Redesigning a Nanobody Against a MarR Family Regulator

A histidine on a β-strand marked the binding site on this target, a transcriptional regulator of the MarR family. Around it lay a proline, leucines and loops rich in polar and charged side chains. The structures and binding effects described here were computed rather than measured, and they may be mistaken.

Target sequence: MSLSLREVSQLLCQLKVLDQKITKVFEEQVGLSLTRYELLMILKERQPCLQTEIQEHLKIDSGAVTRHLKILEEKQYVTRQRNPENNREVLVHLTEKAQQELQQCTAKQQTVTEIIPSTFTKDDCRQLKELLTKLDQSITTKEV

Starting nanobody sequence: EVQLVESGGGLVQAGGSLRLSCVASGIDVRKNLIAWYRQPPGNERDWVATILGSIKVYADSVKGRFTVSRDNAKNTLYLQMNSLEPEDTATYYCWDPKRDIWGQGTLVTVSS

Backbone model:
Amino acid sequence: MSLSLREVSQLLCQLKVLDQKITKVFEEQVGLSLTRYELLMILKERQPCLQTEIQEHLKIDSGAVTRHLKILEEKQYVTRQRNPENNREVLVHLTEKAQQELQQCTAKQQTVTEIIPSTFTKDDCRQLKELLTKLDQSITTKEV
Amino acid sequence: EVQLVESGGGLVQAGGSLRLSCVASGIDVRKNLIAWYRQPPGNERDWVATILGSIKVYADSVKGRFTVSRDNAKNTLYLQMNSLEPEDTATYYCWDPKRDIWGQGTLVTVSS
């Protein structure tokens, strides 16, 4: 039995509203947008990275990556160096300032509970992740 | 097939020096981003240094003590480690991030 169009539209509206609520709270509590936080975490785990590798991991367009990196560079969270031997290669590094800021964010347990209250349990979060993954895999198209 | 093979590790006293080698095959070290990482005992891998073309970049913890270089004729990268400290004790790896290929690693032990 499949969902009706009305049931689909209600689900999508719920996801849209929830996304807006959670990312707003995330940014308020963390001090960084969700996307910029994820970008910094990629660098922490894989640094140094080429800008194109960051784009691939974040799955956003190159213009968006450039805008986020400019903001992070202005905040002295990253540095960028263009390879003079291949000008399409831009090497991105995480600064010590950014590493210290990320360490502070991960050490603050109360920041996490302000984003997702403990009434939404760890098991609830796991189940939600499973359902989101299942849905994402079901609707993913082959785009080239 | 791409392979990276590290060598030159060993036991050294604090204040000493070692030079590590990373011999590459299947890729040109001149044209590829290659990084040095290290994994201290019981800890996660930490970035040490990167070479890409003429760019050489170092982690703050090793700046001024470590130097990365390249011998294009031998398709080999070097990591010169000076003024070694016990905190530098780790298994050292070279890494090709584009292909996600790691070497087997070479152990450096710095005694106090």

Residues are numbered sequentially along each chain, not by an antibody scheme. At the start, the binder's L33 in CDR1 rested on the target's L50 and L91. Its CDR2 spanned target residues P48, Q81, N83, P84, E89 and H93, and W95 in its CDR3 lay against the target's R46. In the binder's framework, Y37 hydrogen-bonded to the backbone of target Q47, W47 covered target Q47, P48 and H93, and D60 sat near the like-charged target E96. Every edit was made in the binder, on the best design so far.

The first mutant, L33M, replaced the CDR1 leucine that touched the target's L50 and L91. It was predicted to be about on par with the starting design and was not kept. Methionine still met L91 but left L50, suggesting that a flexible nonpolar chain could serve here.

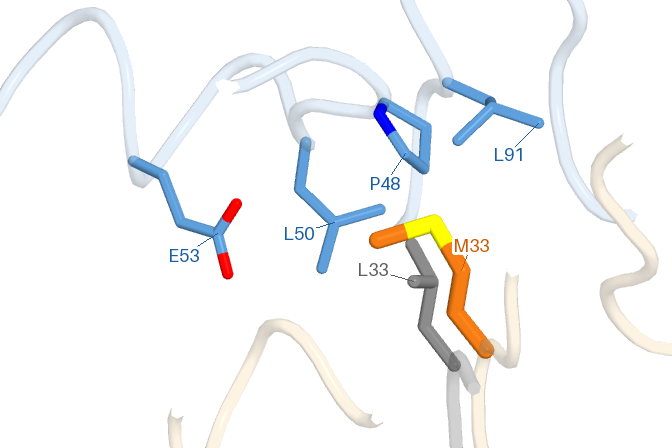
L33M near target P48, L50, E53 and L91, with the old side chain gray, the new one orange and the target's residues blue. Throughout, dashed lines are the polar contacts of just the one model drawn; the discussion ignores those that don't recur across predictions.

R30M/W95I changed a CDR1 arginine that grazed the target's E85 and the CDR3 tryptophan beside its R46. Predicted binding held steady, and the starting design stayed in place. Neither new side chain made a lasting contact, while the binder's K98 came to rest on target E53. The lost contacts may have been minor, or the new one may have offset them.

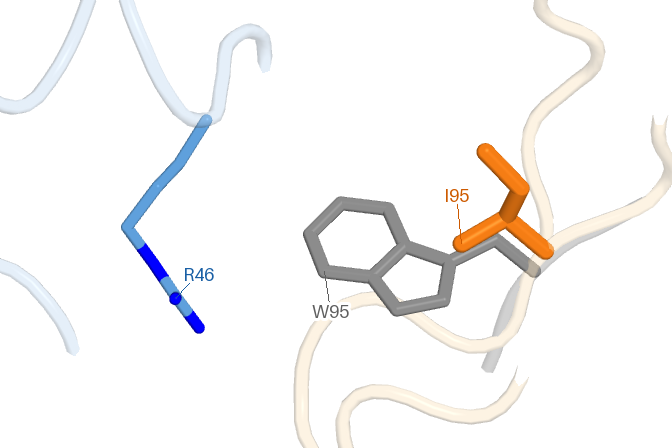
W95I beside target R46.

S54G removed a CDR2 side chain that only brushed the target's P84 and E85. The modelled complex was about as stable as before, so the edit was set aside. Glycine retained a faint contact with E85, and the serine had probably contributed little.

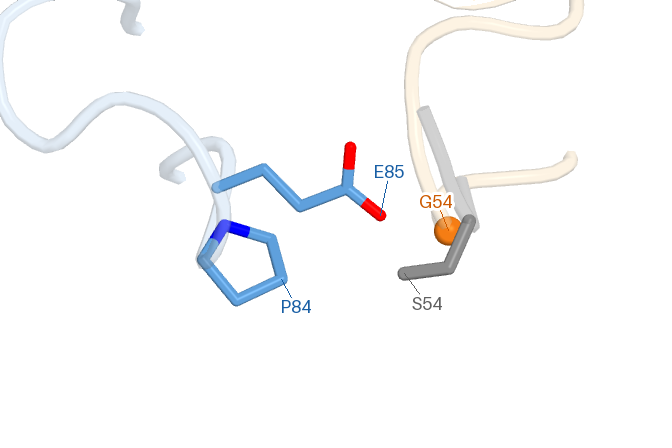
S54G beside target P84 and E85.

V57R put a long, positively charged side chain in place of the CDR2 valine that lay against the target's H93. Predicted binding fell sharply, and the edit was rejected. The mutant could not be placed on the target with confidence, so its contacts were unknown. Arginine plausibly suited this spot poorly in both size and polarity.

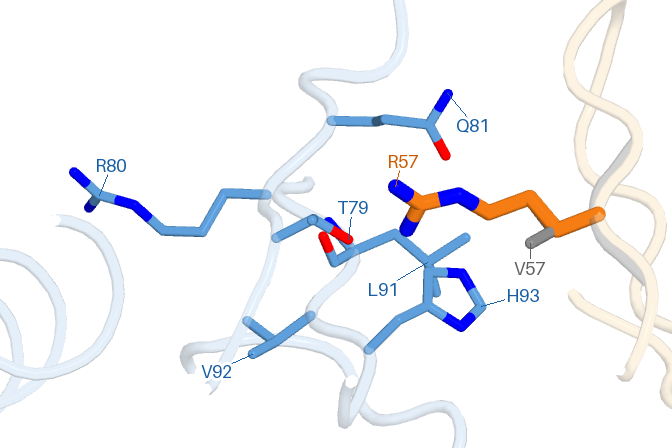
V57R laid onto the earlier design's pose, near target Q81, L91, H93 and their neighbours.

L33I/D100H altered the leucine on the target's L50 and L91, together with a CDR3 aspartate that had no steady partner. The pair improved the predicted affinity and became the best design so far. I33 kept both leucine contacts, and H100 hydrogen-bonded to target R46. The binder's T50 gained packing and a hydrogen bond with target H93, and its A35 reached target P48, while binder W47, L52 and I55 lost target P48, E89 and N83, respectively. The new hydrogen bonds may have helped, but neither edit could be credited alone.

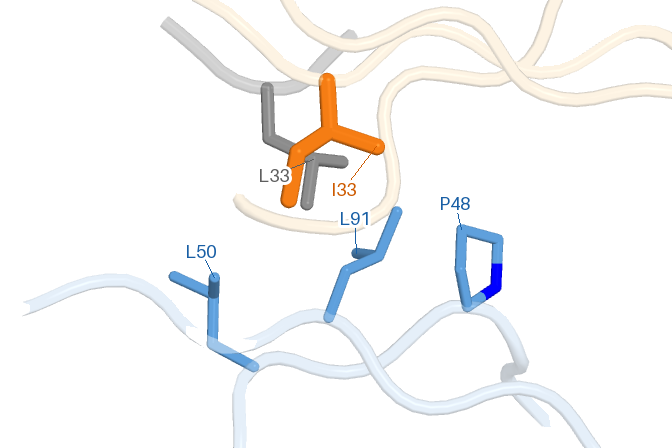
L33I near target P48, L50 and L91.

I55V shortened a CDR2 isoleucine that rested on the target's Q81 and P84. The variant was expected to bind as well as the best design so far and was not adopted. Valine held Q81 but no longer reached P84, a contact that seemed dispensable.

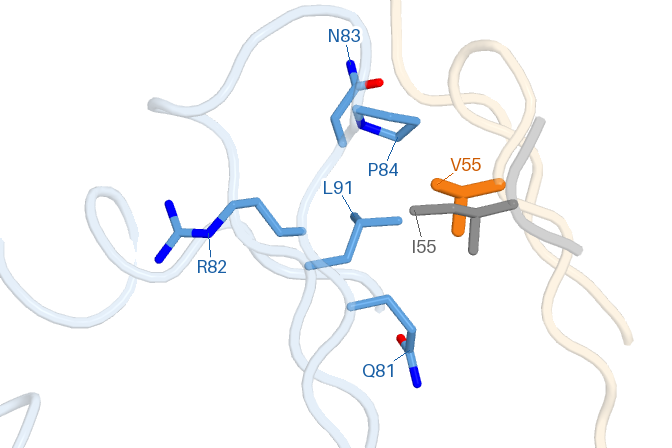
I55V beside target Q81 to P84 and L91.

P97G removed the CDR3 proline ring that sat against the target's P48. The computed result was a poorer binder, and proline was retained. Glycine lost P48 and only skimmed target E53. The likely cost was the missing nonpolar contact, perhaps compounded by a more flexible loop.

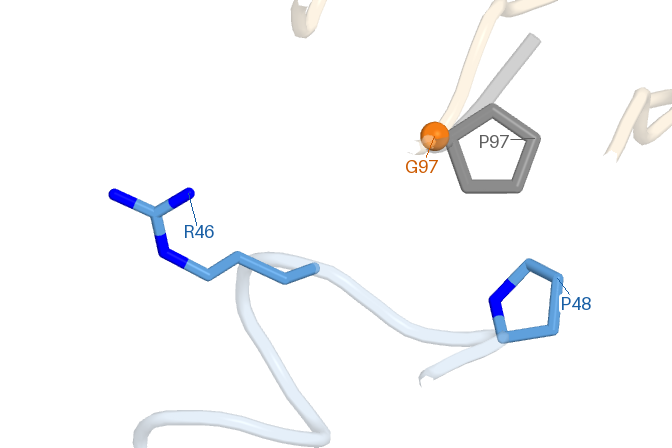
P97G near target R46 and P48.

V57N placed a small amide at the CDR2 position where valine now touched both Q81 and H93 of the target. Predicted binding deteriorated greatly, and valine stayed. Again no reliable binding arrangement emerged. Asparagine is much smaller than arginine, so bulk alone could not explain both results. The position seemed to need valine's nonpolar surface or its branched shape.

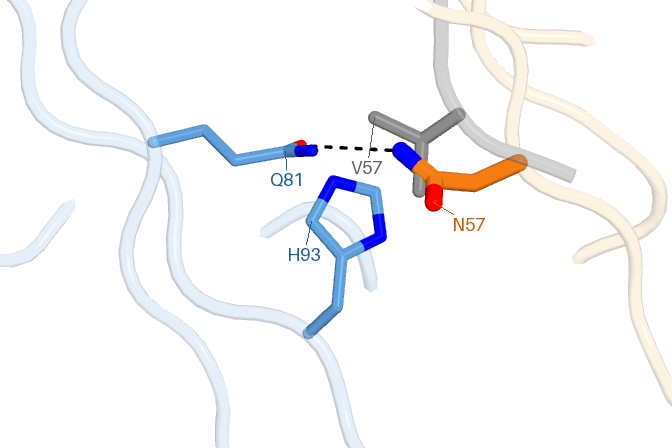
V57N near target Q81 and H93.

L52I moved the branch point of a CDR2 side chain that lay on the target's N83 and L91. The modelled complex became more stable, and the edit joined L33I/D100H in the best design so far. Isoleucine kept both contacts and added target Q81. Elsewhere, the binder's H100 hydrogen-bonded to target E53, and its I33 slipped off target L50. Branching nearer the backbone probably gave a closer fit to the target's strands.

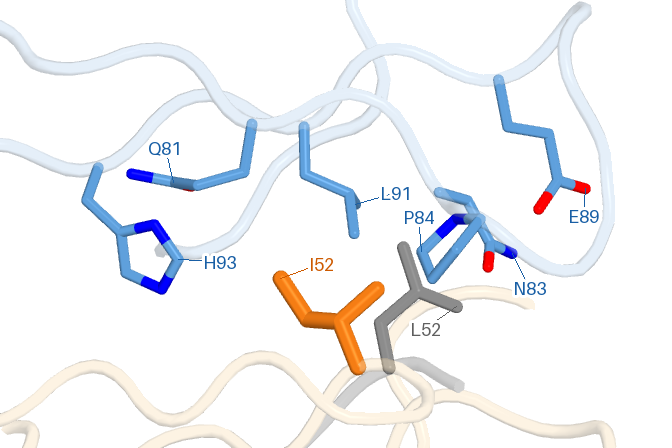
L52I among target Q81, N83, L91 and their neighbours.

I52L/S54W returned leucine to the position touching the target's Q81, N83 and L91, and enlarged the serine that grazed its P84. Predicted binding dropped steeply, and the pair was discarded. Leucine met the same residues as isoleucine, and tryptophan settled on P84, so the contacts did not explain the loss. Undoing L52I probably accounted for part of it, and the bulky ring may have added to it.

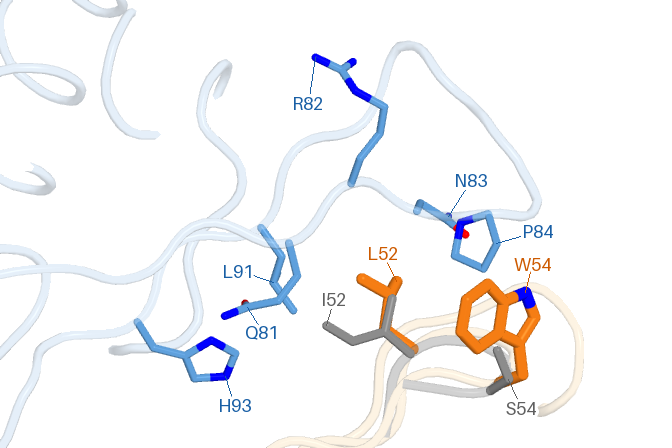
I52L/S54W near target Q81 to P84, L91 and H93.

W95Y exchanged one aromatic residue for another in CDR3, where tryptophan now made only slight contact with the target's R46 and Q47. It raised the computed affinity and was carried into the best design so far. Tyrosine touched the same residues just as lightly, leaving the gain unexplained by contacts.

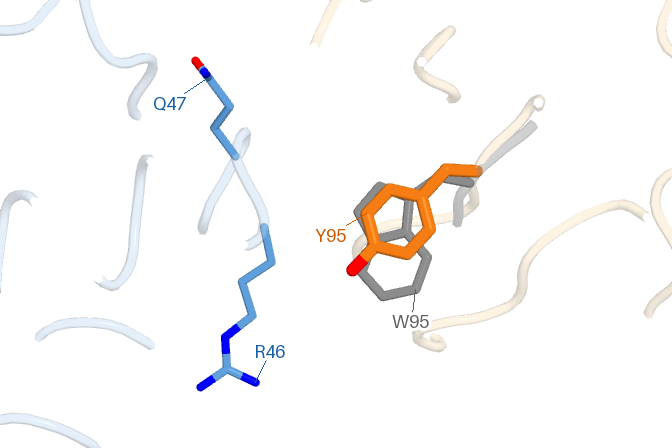
W95Y beside target R46 and Q47.

I34L/K98R changed a CDR1 isoleucine with no steady target contact and a CDR3 lysine that now formed a salt bridge with the target's E89. The variant was expected to bind about as tightly as the best design so far, and it was not kept. L34 also stayed clear of the target, R98 preserved the bridge, and the binder's H100 came to lie on target R46. Both edits conserved side-chain chemistry, which may explain the lack of effect.

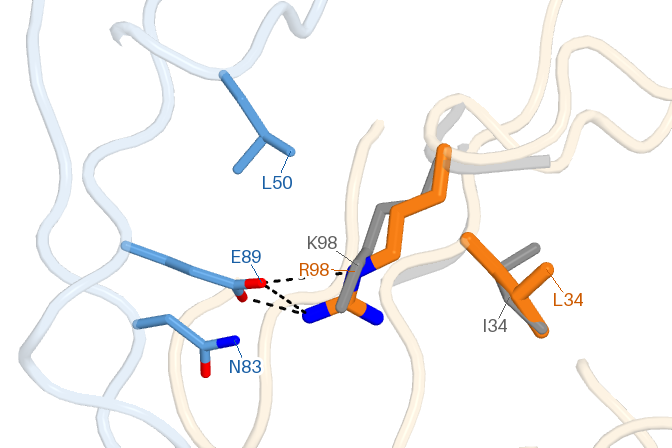
I34L/K98R, with target L50, N83 and E89.

K98E reversed the charge of the lysine paired with the target's E89. This was predicted to be a far poorer binder and was rejected. Its position on the target could not be modelled with confidence. A glutamate facing E89 would presumably have turned attraction into repulsion.

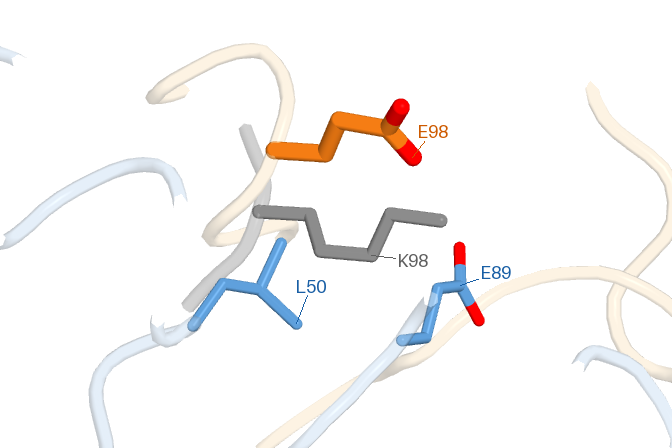
K98E near target L50 and E89.

K98R, on its own, offered the target's E89 a guanidinium group in place of lysine's amine. Modelled binding was essentially unchanged, and lysine remained. Arginine again formed the salt bridge. Positive charge thus appeared to matter more than the group that carried it, and I34L had probably been neutral in the earlier pair.

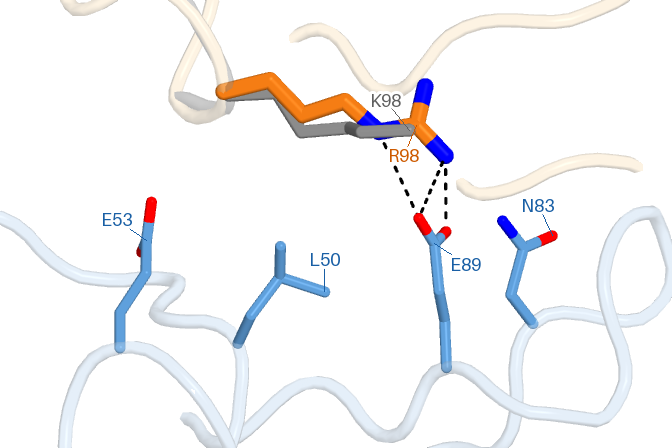
K98R near target L50, E53, N83 and E89.

I52Q introduced a polar amide where the CDR2 isoleucine lay across the target's Q81, N83 and L91. The predicted complex was much less stable, so isoleucine was kept. Glutamine held N83 and L91 but lost Q81, and the bridge from binder K98 to target E89 disappeared. New contacts from binder A35 and H100 to target P48 and R46, respectively, did not compensate. An amide probably made a poor partner for L91, whereas both leucine and isoleucine had offered it hydrocarbon.

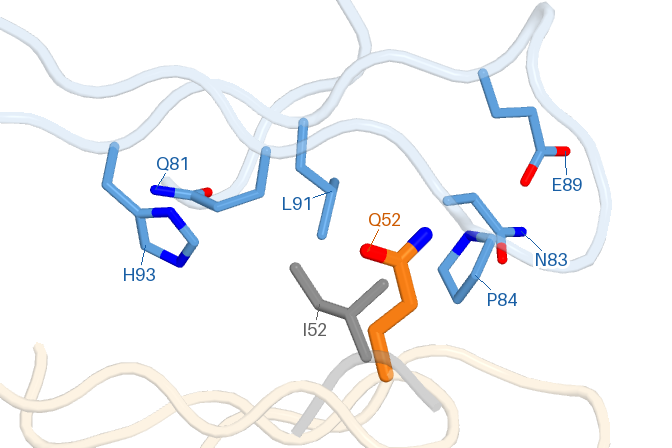
I52Q among target Q81, N83, E89, L91 and their neighbours.

Y95F/P97I altered two CDR3 residues, the tyrosine that brushed the target's R46 and Q47 and the proline on its P48. Predicted affinity was conserved, and the pair was not adopted. F95 rested on R46, and I97 spread across target P48, L50 and L91. The binder's K31 gained a backbone hydrogen bond to target N83 and contact with target E85, and its I33 also reached N83. However, binder E44 lost its salt bridge with target K44, while binder T50 and I55 lost target P48 and P84, respectively. Gains and losses may have cancelled. Read alongside P97G, this suggested that nonpolar bulk at position 97 mattered more than the proline ring itself.

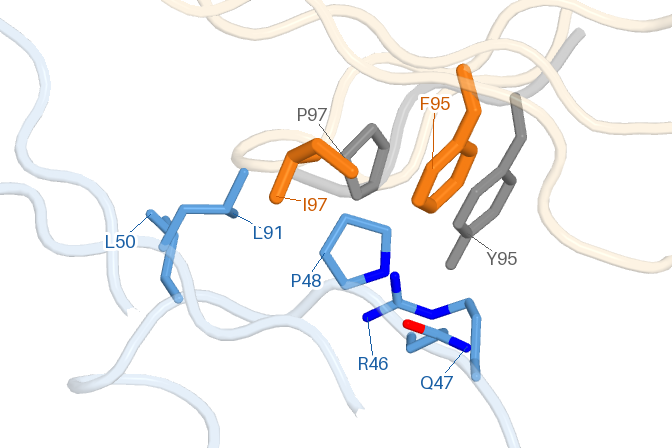
Y95F/P97I near target R46, Q47, P48, L50 and L91.

The best design overall carried L33I/L52I/W95Y/D100H. It was predicted to bind far better than the starting nanobody, although confidence in its modelled interface was only moderate.

Final sequence: EVQLVESGGGLVQAGGSLRLSCVASGIDVRKNIIAWYRQPPGNERDWVATIIGSIKVYADSVKGRFTVSRDNAKNTLYLQMNSLEPEDTATYYCYDPKRHIWGQGTLVTVSS

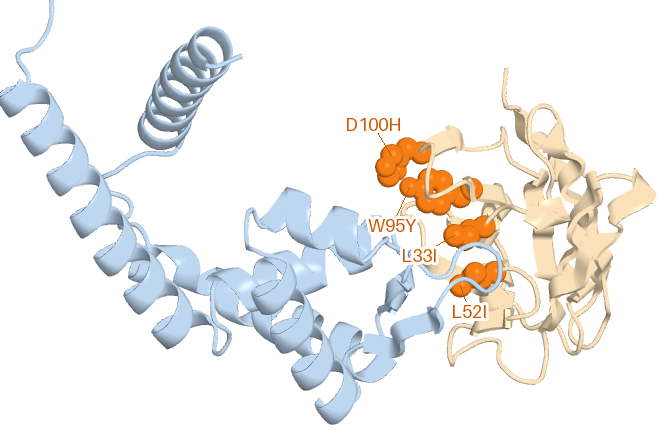
The whole final complex, with the target pale blue, the binder pale orange and the side chains that differ from the start as orange spheres.

The predictions favored a binder that covered the target's strand residues and nearby proline with compact nonpolar side chains. These were isoleucine at binder position 52 against Q81, N83 and L91, valine at 57 against Q81 and H93, a nonpolar residue at 33 against L91, and proline, or possibly isoleucine, at 97 against P48. They also favored lysine or arginine at 98 opposite the target's E89, and tyrosine over tryptophan at 95. Histidine at 100, which bonded to target R46 or E53, was favored only as tested with L33I. Binder Y37, E44, W47 and T50 supplied further contacts but were never varied, while positions 54 and 55 tolerated smaller residues. The changes to avoid, by these predictions, were polar or charged residues at 52 and 57, a negative charge at 98, glycine at 97 and, less certainly, a large ring at 54.